# Designing an antibody Fv against ribosomal protein uL22c

Target, large ribosomal subunit protein uL22c from Pentapetalae: MLKKKKKNKKKEVYALGQYISMSAHKVRRVIDQIRGRSYEETLMILELMPYRACYPIFKLVYSAAANASYNRDSNKTNLIISKAEVNEGTTVKKLKPRARGRSYPIKRPTCHINIVVKDISLDK

Starting antibody Fv: VH: QVQLQQSGPELEKPGASVKISCKASGYTSTRQRVNWVKQSHGKSLEWIGLISMSSGYASYNQKFRGKATLTVDKSSSTAYMDLLSLTSEDSAVYFCARYDSMDTDKEYWGSGTPVTVSS VL: DIELTQSPAIMSASPGEKVTMTCSASSSVYGIHWYQQKSGTSPKRWIYDTSNLDSGVPGRFSGSGSGNSYSLTISSVEAEDDATYYCQQHDTLPFTFGSGTKVEIK

H: and L: mark the antibody's heavy and light chains, each numbered sequentially; unprefixed residues belong to the target. All structures and outcomes here are computed, and none has been measured experimentally.

The starting heavy chain meets helical Glu47 and Leu48 and the adjoining loop at Pro50. The light chain reaches Met49 and Tyr51 in that loop, plus a helix bearing His25, Arg28, Arg29, Asp32 and Gln33.

## Round 1: H:Arg33Lys + L:Leu93Val

Problem: H:Arg33 forms a salt bridge with Glu47, hydrogen-bonds to its backbone and touches Leu48; L:Leu93 rests on Met49. Does this variant bind more tightly or more loosely than the start?

Solution: More loosely, the prediction says, and no reliable pose emerges. Lysine keeps the charge and valine the hydrophobicity, but their different shapes may not preserve the contacts.

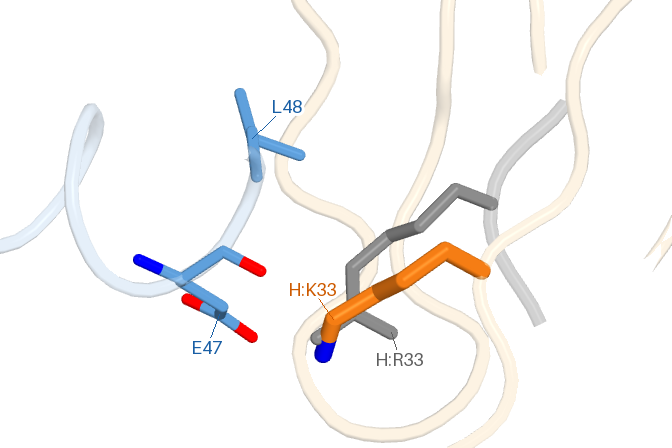
H:Arg33Lys near Glu47 and Leu48, with the old side chain gray, the new one orange and target residues blue. These views use one predicted model apiece and draw its polar contacts as dashes; the description keeps to bonds found in a majority of the models.

## Round 2: H:Thr104Asn + L:Gly31Tyr + L:Phe95Thr

Problem: H:Thr104 lies against Pro50, L:Gly31 grazes Arg29, and L:Phe95 covers Met49. Are these replacements likely to reinforce the interaction?

Solution: No, they likely undermine it severely. The binder's placement becomes uncertain. Tyrosine may crowd the helix, and threonine offers Met49 less nonpolar surface.

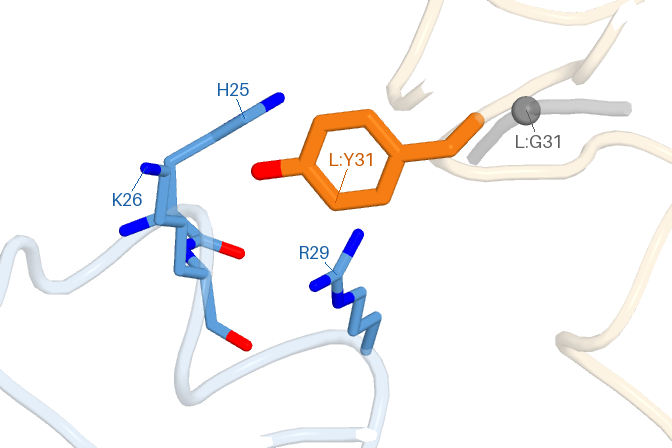
L:Gly31Tyr beside His25, Lys26 and Arg29.

## Round 3: H:Tyr57Phe + L:Asp91Tyr + L:Phe95Asn

Problem: H:Tyr57 brushes Glu47 and Leu48, L:Asp91 pairs with Arg29 and hydrogen-bonds to Tyr51, and L:Phe95 covers Met49. How is affinity affected?

Solution: Predicted affinity decreases, with no dependable structure to inspect. Removing both a salt-bridging charge and a hydrophobic ring is a plausible cause.

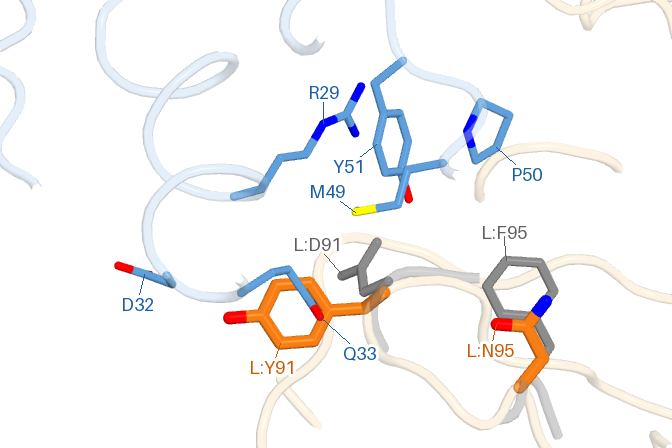
L:Asp91Tyr + L:Phe95Asn amid Arg29, Gln33, Met49 and Tyr51.

## Round 4: H:Ser52Met + H:Tyr99Ile

Problem: H:Ser52 hydrogen-bonds to Glu47, while H:Tyr99 bonds to the Leu48 backbone and leans on Pro50. Does binding tighten or loosen?

Solution: It is expected to loosen, and the pose is unresolved. Neither new side chain can donate a hydrogen bond, and methionine may be too bulky beside Glu47.

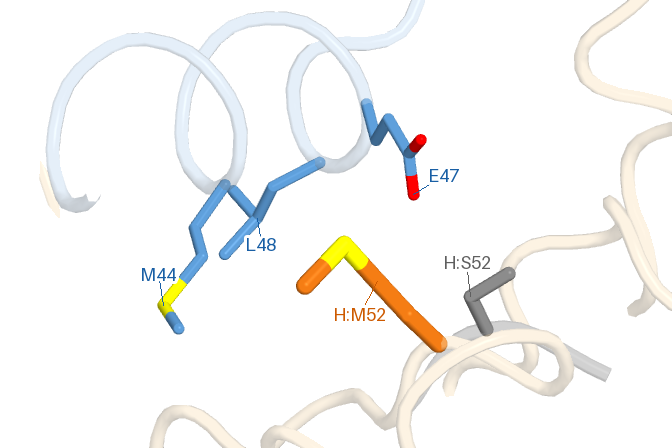
H:Ser52Met near Met44, Glu47 and Leu48.

## Round 5: H:Thr104His + L:Tyr30Pro + L:Gly31Leu

Problem: H:Thr104 touches Pro50, and L:Gly31 skims Arg29. L:Tyr30 lies along His25, Arg28 and Arg29 and hydrogen-bonds to Asp32. Is the interaction likely to be reinforced?

Solution: No, it is predicted to be greatly weakened. No trustworthy pose results, but proline lacks tyrosine's broad ring and hydroxyl, probably costing the hold on this helix.

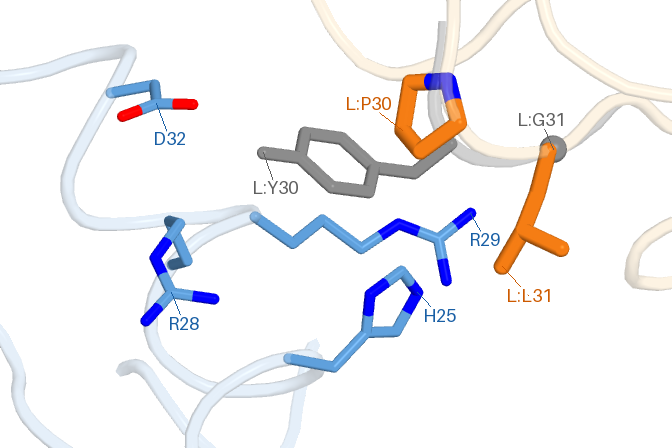
L:Tyr30Pro + L:Gly31Leu laid onto the earlier pose, by His25, Arg28, Arg29 and Asp32.

## Round 6: H:Leu50Ala + H:Ser54Tyr + L:Asp91Val

Problem: H:Leu50 sits against Leu48, H:Ser54 hydrogen-bonds to Glu47, and L:Asp91 engages Arg29 and Tyr51. What happens to affinity?

Solution: Computed affinity falls, and the complex cannot be placed with confidence. Alanine probably leaves Leu48 less covered, and valine cannot balance Arg29's charge.

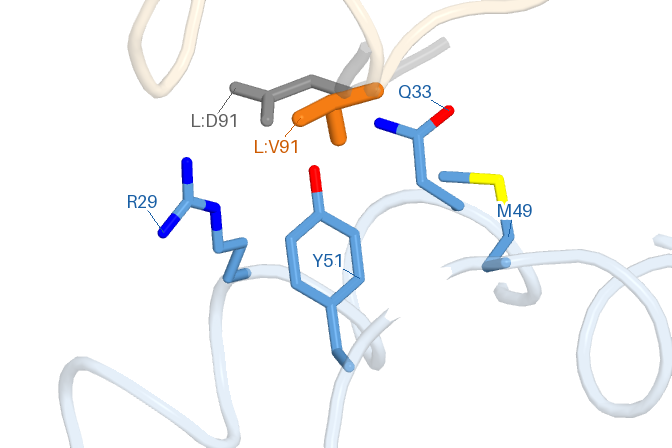
L:Asp91Val laid onto the earlier pose, near Arg29, Gln33, Met49 and Tyr51.

## Round 7: H:Arg33Asn + H:Met102Asp + L:His90Met

Problem: H:Arg33 holds Glu47 and touches Leu48, H:Met102 has no steady partner, and L:His90 contacts Tyr51 through side chain and backbone. Is binding tighter or looser?

Solution: Tighter, as modelled, making this the best design so far. H:Asn33 hydrogen-bonds to the backbone of Glu47 and Leu48, and H:Asp102 just reaches Arg52. L:Met90 settles against Pro50 while keeping the backbone bond to Tyr51. These gains apparently outweigh the lost salt bridge and the lapsed contacts of H:Tyr99 with Leu48, L:Asp91 with Tyr51 and L:Phe95 with Met49.

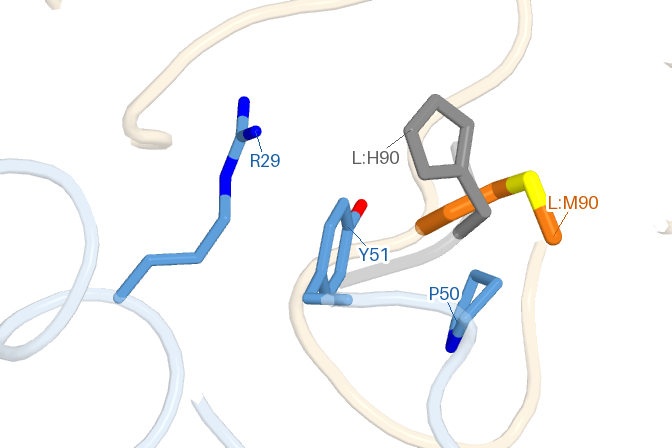
L:His90Met near Arg29, Pro50 and Tyr51.

## Round 8: H:Ser55Asp + H:Tyr57Lys + H:Ser59Ala

Problem: H:Ser55 hydrogen-bonds to Glu47, H:Tyr57 now rests on Met44, and H:Ser59 grazes Leu48. Are these replacements likely to strengthen the interaction?

Solution: No, they likely weaken it. H:Asp55 puts a negative charge beside Glu47, probably turning a hydrogen bond into repulsion. H:Lys57 gives up Met44 and only skims Glu47 and Leu48, while H:Ala59 changes little.

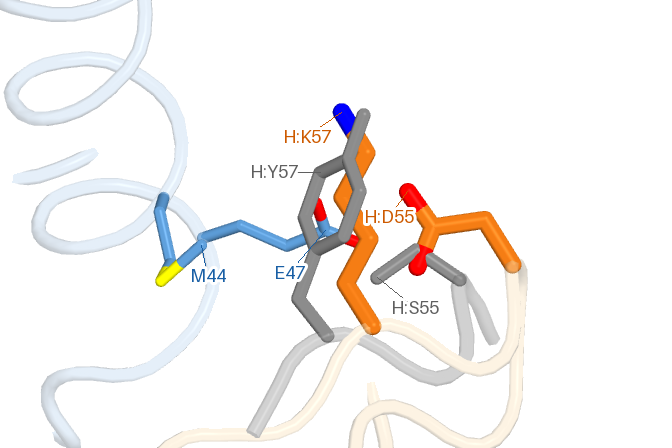
H:Tyr57Lys + H:Ser55Asp beside Met44 and Glu47.

## Round 9: H:Ser54Asn + H:Tyr99Thr

Problem: H:Ser54 hydrogen-bonds to Glu47, and H:Tyr99 leans on Pro50. What is the effect on affinity?

Solution: Predicted affinity increases, and both replacements carry forward. H:Asn54 keeps the bond to Glu47, H:Thr99 hardly reaches Pro50, and H:Tyr57 gains contact with Glu47. The smaller threonine may let the loops seat better, though the contacts do not clearly explain the gain.

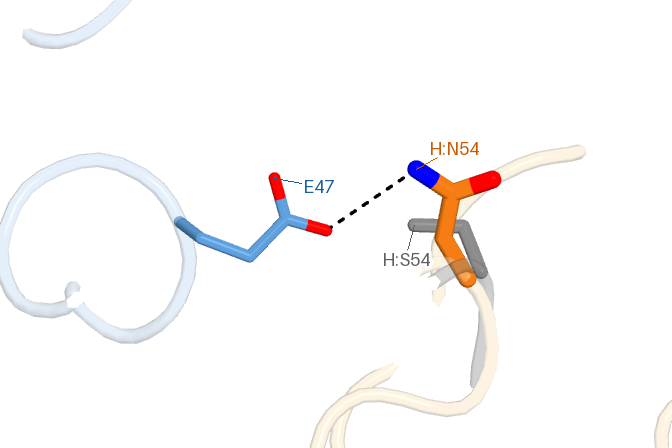
H:Ser54Asn next to Glu47.

## Round 10: H:Asn33Thr + H:Ser52Gly + H:Asp102Phe

Problem: H:Asn33 bonds to the backbone of Glu47 and Leu48, H:Ser52 bonds to Glu47, and H:Asp102 brushes Pro50 and Arg52. Does this variant bind more tightly than the best design so far?

Solution: No, far more loosely in the prediction. The pose shifts, with H:Phe102 nestling among Leu46, Glu47, Cys54, Tyr55 and Phe58. H:Thr33 bonds to Glu47, but H:Gly52 merely grazes Met44. The new hydrophobic contacts seemingly cannot repay the lost polar anchors.

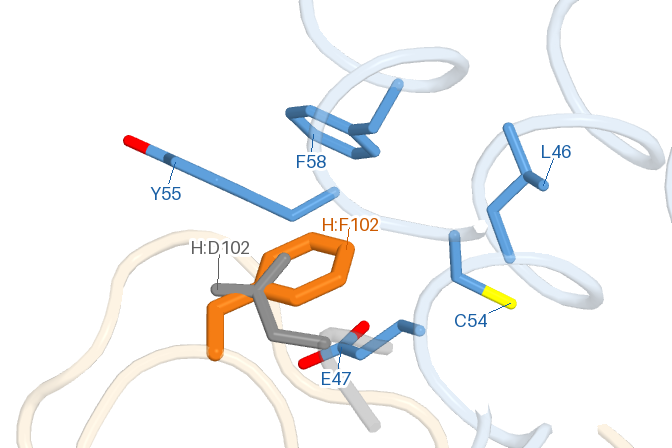
H:Asp102Phe among Leu46, Glu47, Cys54, Tyr55 and Phe58, with the old binder laid onto the new pose.

## Round 11: H:Ala58Ser + H:Thr104Phe + L:Val29Leu

Problem: H:Ala58 lightly touches Met44 and Leu48, H:Thr104 now skims Arg52, and L:Val29 has no steady contact. Is the interaction likely to be reinforced?

Solution: Yes, likely reinforced, and this becomes the best design so far. H:Phe104 rests against Tyr51, while H:Ser58 and L:Leu29 add no direct contacts. H:Arg31 gains a hydrogen bond to the Met49 backbone, and H:Tyr57 meets Leu48. The benefit may come from a better overall fit.

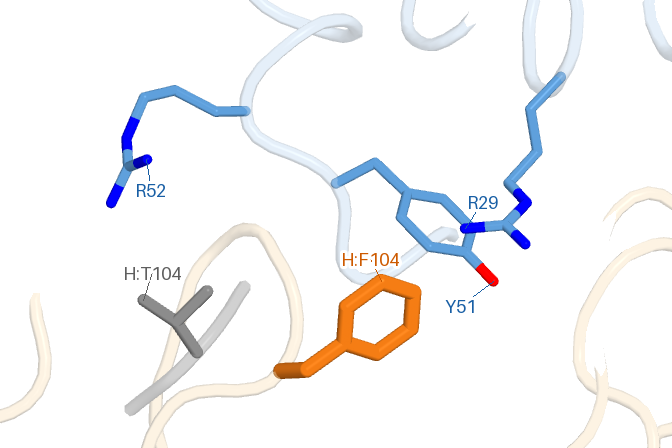
H:Thr104Phe near Arg29, Tyr51 and Arg52.

## Round 12: H:Leu50Val + H:Asp102Arg + L:Met90Tyr

Problem: H:Leu50 touches Leu48, and H:Asp102 now lies against Arg52 and hydrogen-bonds to Tyr55. L:Met90 covers Pro50 and bonds to Tyr51 through its backbone. How does affinity respond?

Solution: Modelled affinity drops. H:Val50 still touches Leu48, but L:Tyr90 moves its side-chain contact from Pro50 to Tyr51. H:Arg102 loses Tyr55 and only grazes Pro50 and Arg52, plausibly through charge repulsion. H:Asp103 also loses a backbone bond to Pro50.

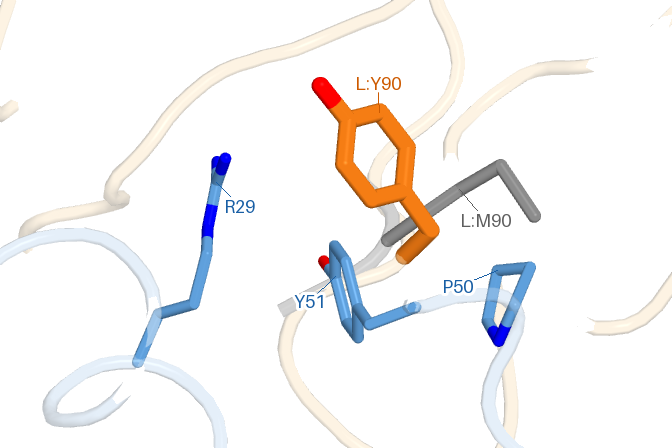
L:Met90Tyr near Arg29, Pro50 and Tyr51.

## Round 13: H:Phe104Thr + H:Asp105Gly

Problem: H:Phe104 rests against Tyr51, and H:Asp105 has no steady partner. Does binding become tighter or looser?

Solution: Neither; predicted binding is about the same, and the pair is not kept. Both new residues lack steady contacts. H:Asn33 regains a bond to the Glu47 backbone, while H:Asp103 loses one to the Arg52 backbone. The phenylalanine appears dispensable, which cautions against crediting it alone for round 11.

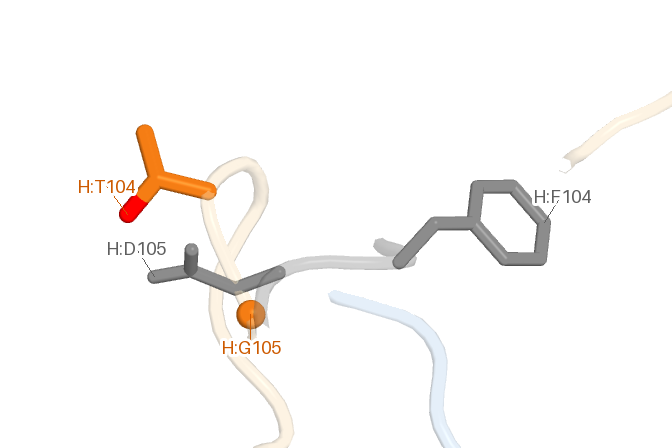
H:Phe104Thr + H:Asp105Gly, with the old binder laid onto the new pose and no target residue close enough to draw.

## Round 14: H:Asn33Phe + L:Asp49Ile + L:Thr92Asn

Problem: H:Asn33 hydrogen-bonds to the Leu48 backbone, L:Asp49 forms a salt bridge with Arg29, and L:Thr92 bonds to Gln33. Is a stronger interaction likely?

Solution: No, a much weaker one is predicted. In a different pose, H:Phe33 meets Leu43, Met44 and Glu47, L:Ile49 meets Pro50 and Tyr51, and L:Asn92 has no steady partner. Losing directional polar bonds probably dislodges the binder.

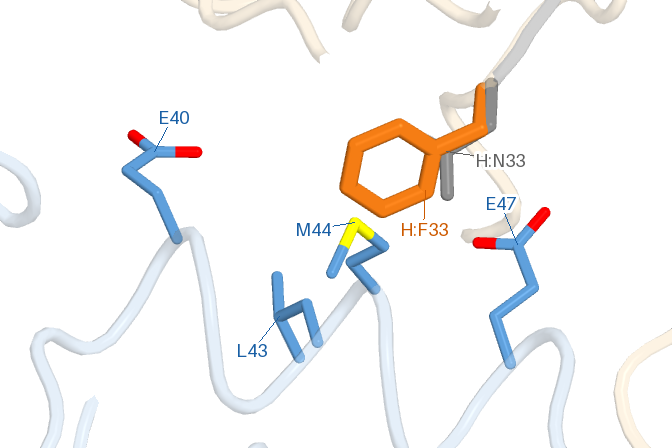
H:Asn33Phe by Glu40, Leu43, Met44 and Glu47, with the old binder laid onto the new pose.

## Round 15: H:Thr30Trp + H:Asp103Val + L:Met90Tyr

Problem: H:Thr30 brushes Tyr55, and L:Met90 contacts Pro50 and Tyr51. H:Asp103 forms a salt bridge with Arg52 and hydrogen-bonds to the backbone of Pro50 and Arg52. What do these replacements do to affinity?

Solution: Computed affinity falls sharply, leaving no credible pose. Valine cannot pair with Arg52, a likely cost, though tryptophan and tyrosine may also fit poorly.

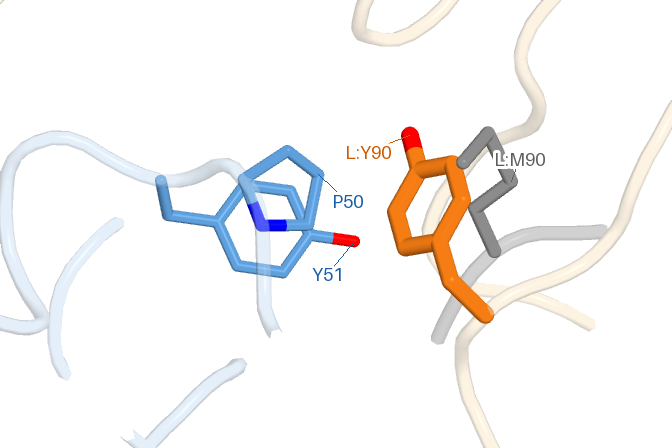
L:Met90Tyr beside Pro50 and Tyr51.

## Round 16: H:Gln32Tyr + H:Lys106Pro

Problem: Neither H:Gln32 nor H:Lys106 steadily touches the target. Does this variant bind more tightly or more loosely?

Solution: It is expected to bind about as well, and is not adopted. Both positions stay out of contact, which probably explains the tolerance, although H:Arg31 loses its bond to the Met49 backbone.

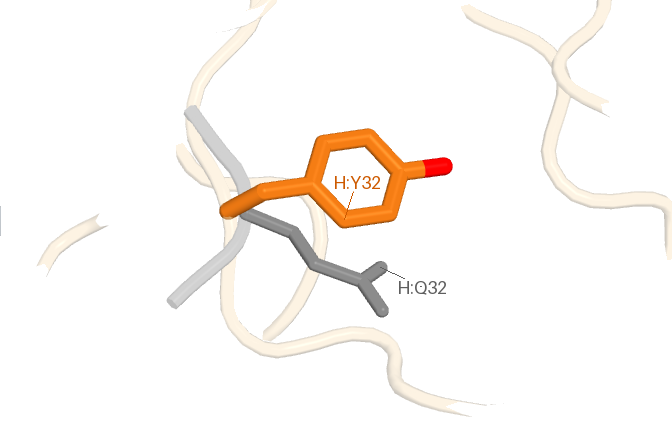
H:Gln32Tyr, with no target residue near enough to draw.

## The resulting design

The overall best comes from round 11: VH: QVQLQQSGPELEKPGASVKISCKASGYTSTRQNVNWVKQSHGKSLEWIGLISMNSGYSSYNQKFRGKATLTVDKSSSTAYMDLLSLTSEDSAVYFCARTDSDDFDKEYWGSGTPVTVSS VL: DIELTQSPAIMSASPGEKVTMTCSASSSLYGIHWYQQKSGTSPKRWIYDTSNLDSGVPGRFSGSGSGNSYSLTISSVEAEDDATYYCQQMDTLPFTFGSGTKVEIK

It carries H:Arg33Asn + H:Ser54Asn + H:Ala58Ser + H:Tyr99Thr + H:Met102Asp + H:Thr104Phe + L:Val29Leu + L:His90Met. Its predicted binding is far better than the start's, with moderate confidence in the interface.

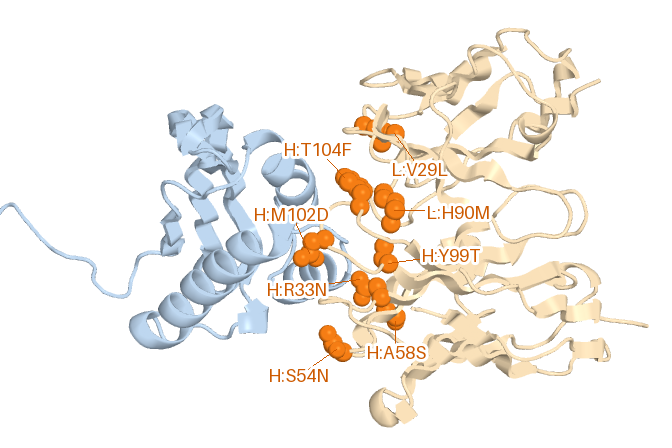
The final complex, target pale blue and binder pale orange, with changed side chains as orange spheres.

## What this target wants

Every round combines replacements, so individual preferences remain inferences. The predictions favor small, neutral hydrogen-bond donors facing Glu47, notably H:Ser52 and H:Ser55, with H:Asn33 and H:Arg31 bonding to the nearby target backbone. Hydrophobic or aromatic side chains suit the stretch from Met44 to Pro50: H:Leu50, H:Tyr57, L:Met90, L:Leu93 and L:Phe95.

They also favor acids facing the arginines, with L:Asp49 and L:Asp91 at Arg29, and H:Asp102 and H:Asp103 at Arg52. L:Tyr30 supplies a ring along the His25 helix and a bond to Asp32, while L:Thr92 bonds to Gln33.

The predictions argue against like charges beside Glu47 or Arg52, bulk at L:Gly31, and trading these polar anchors for hydrophobic contact.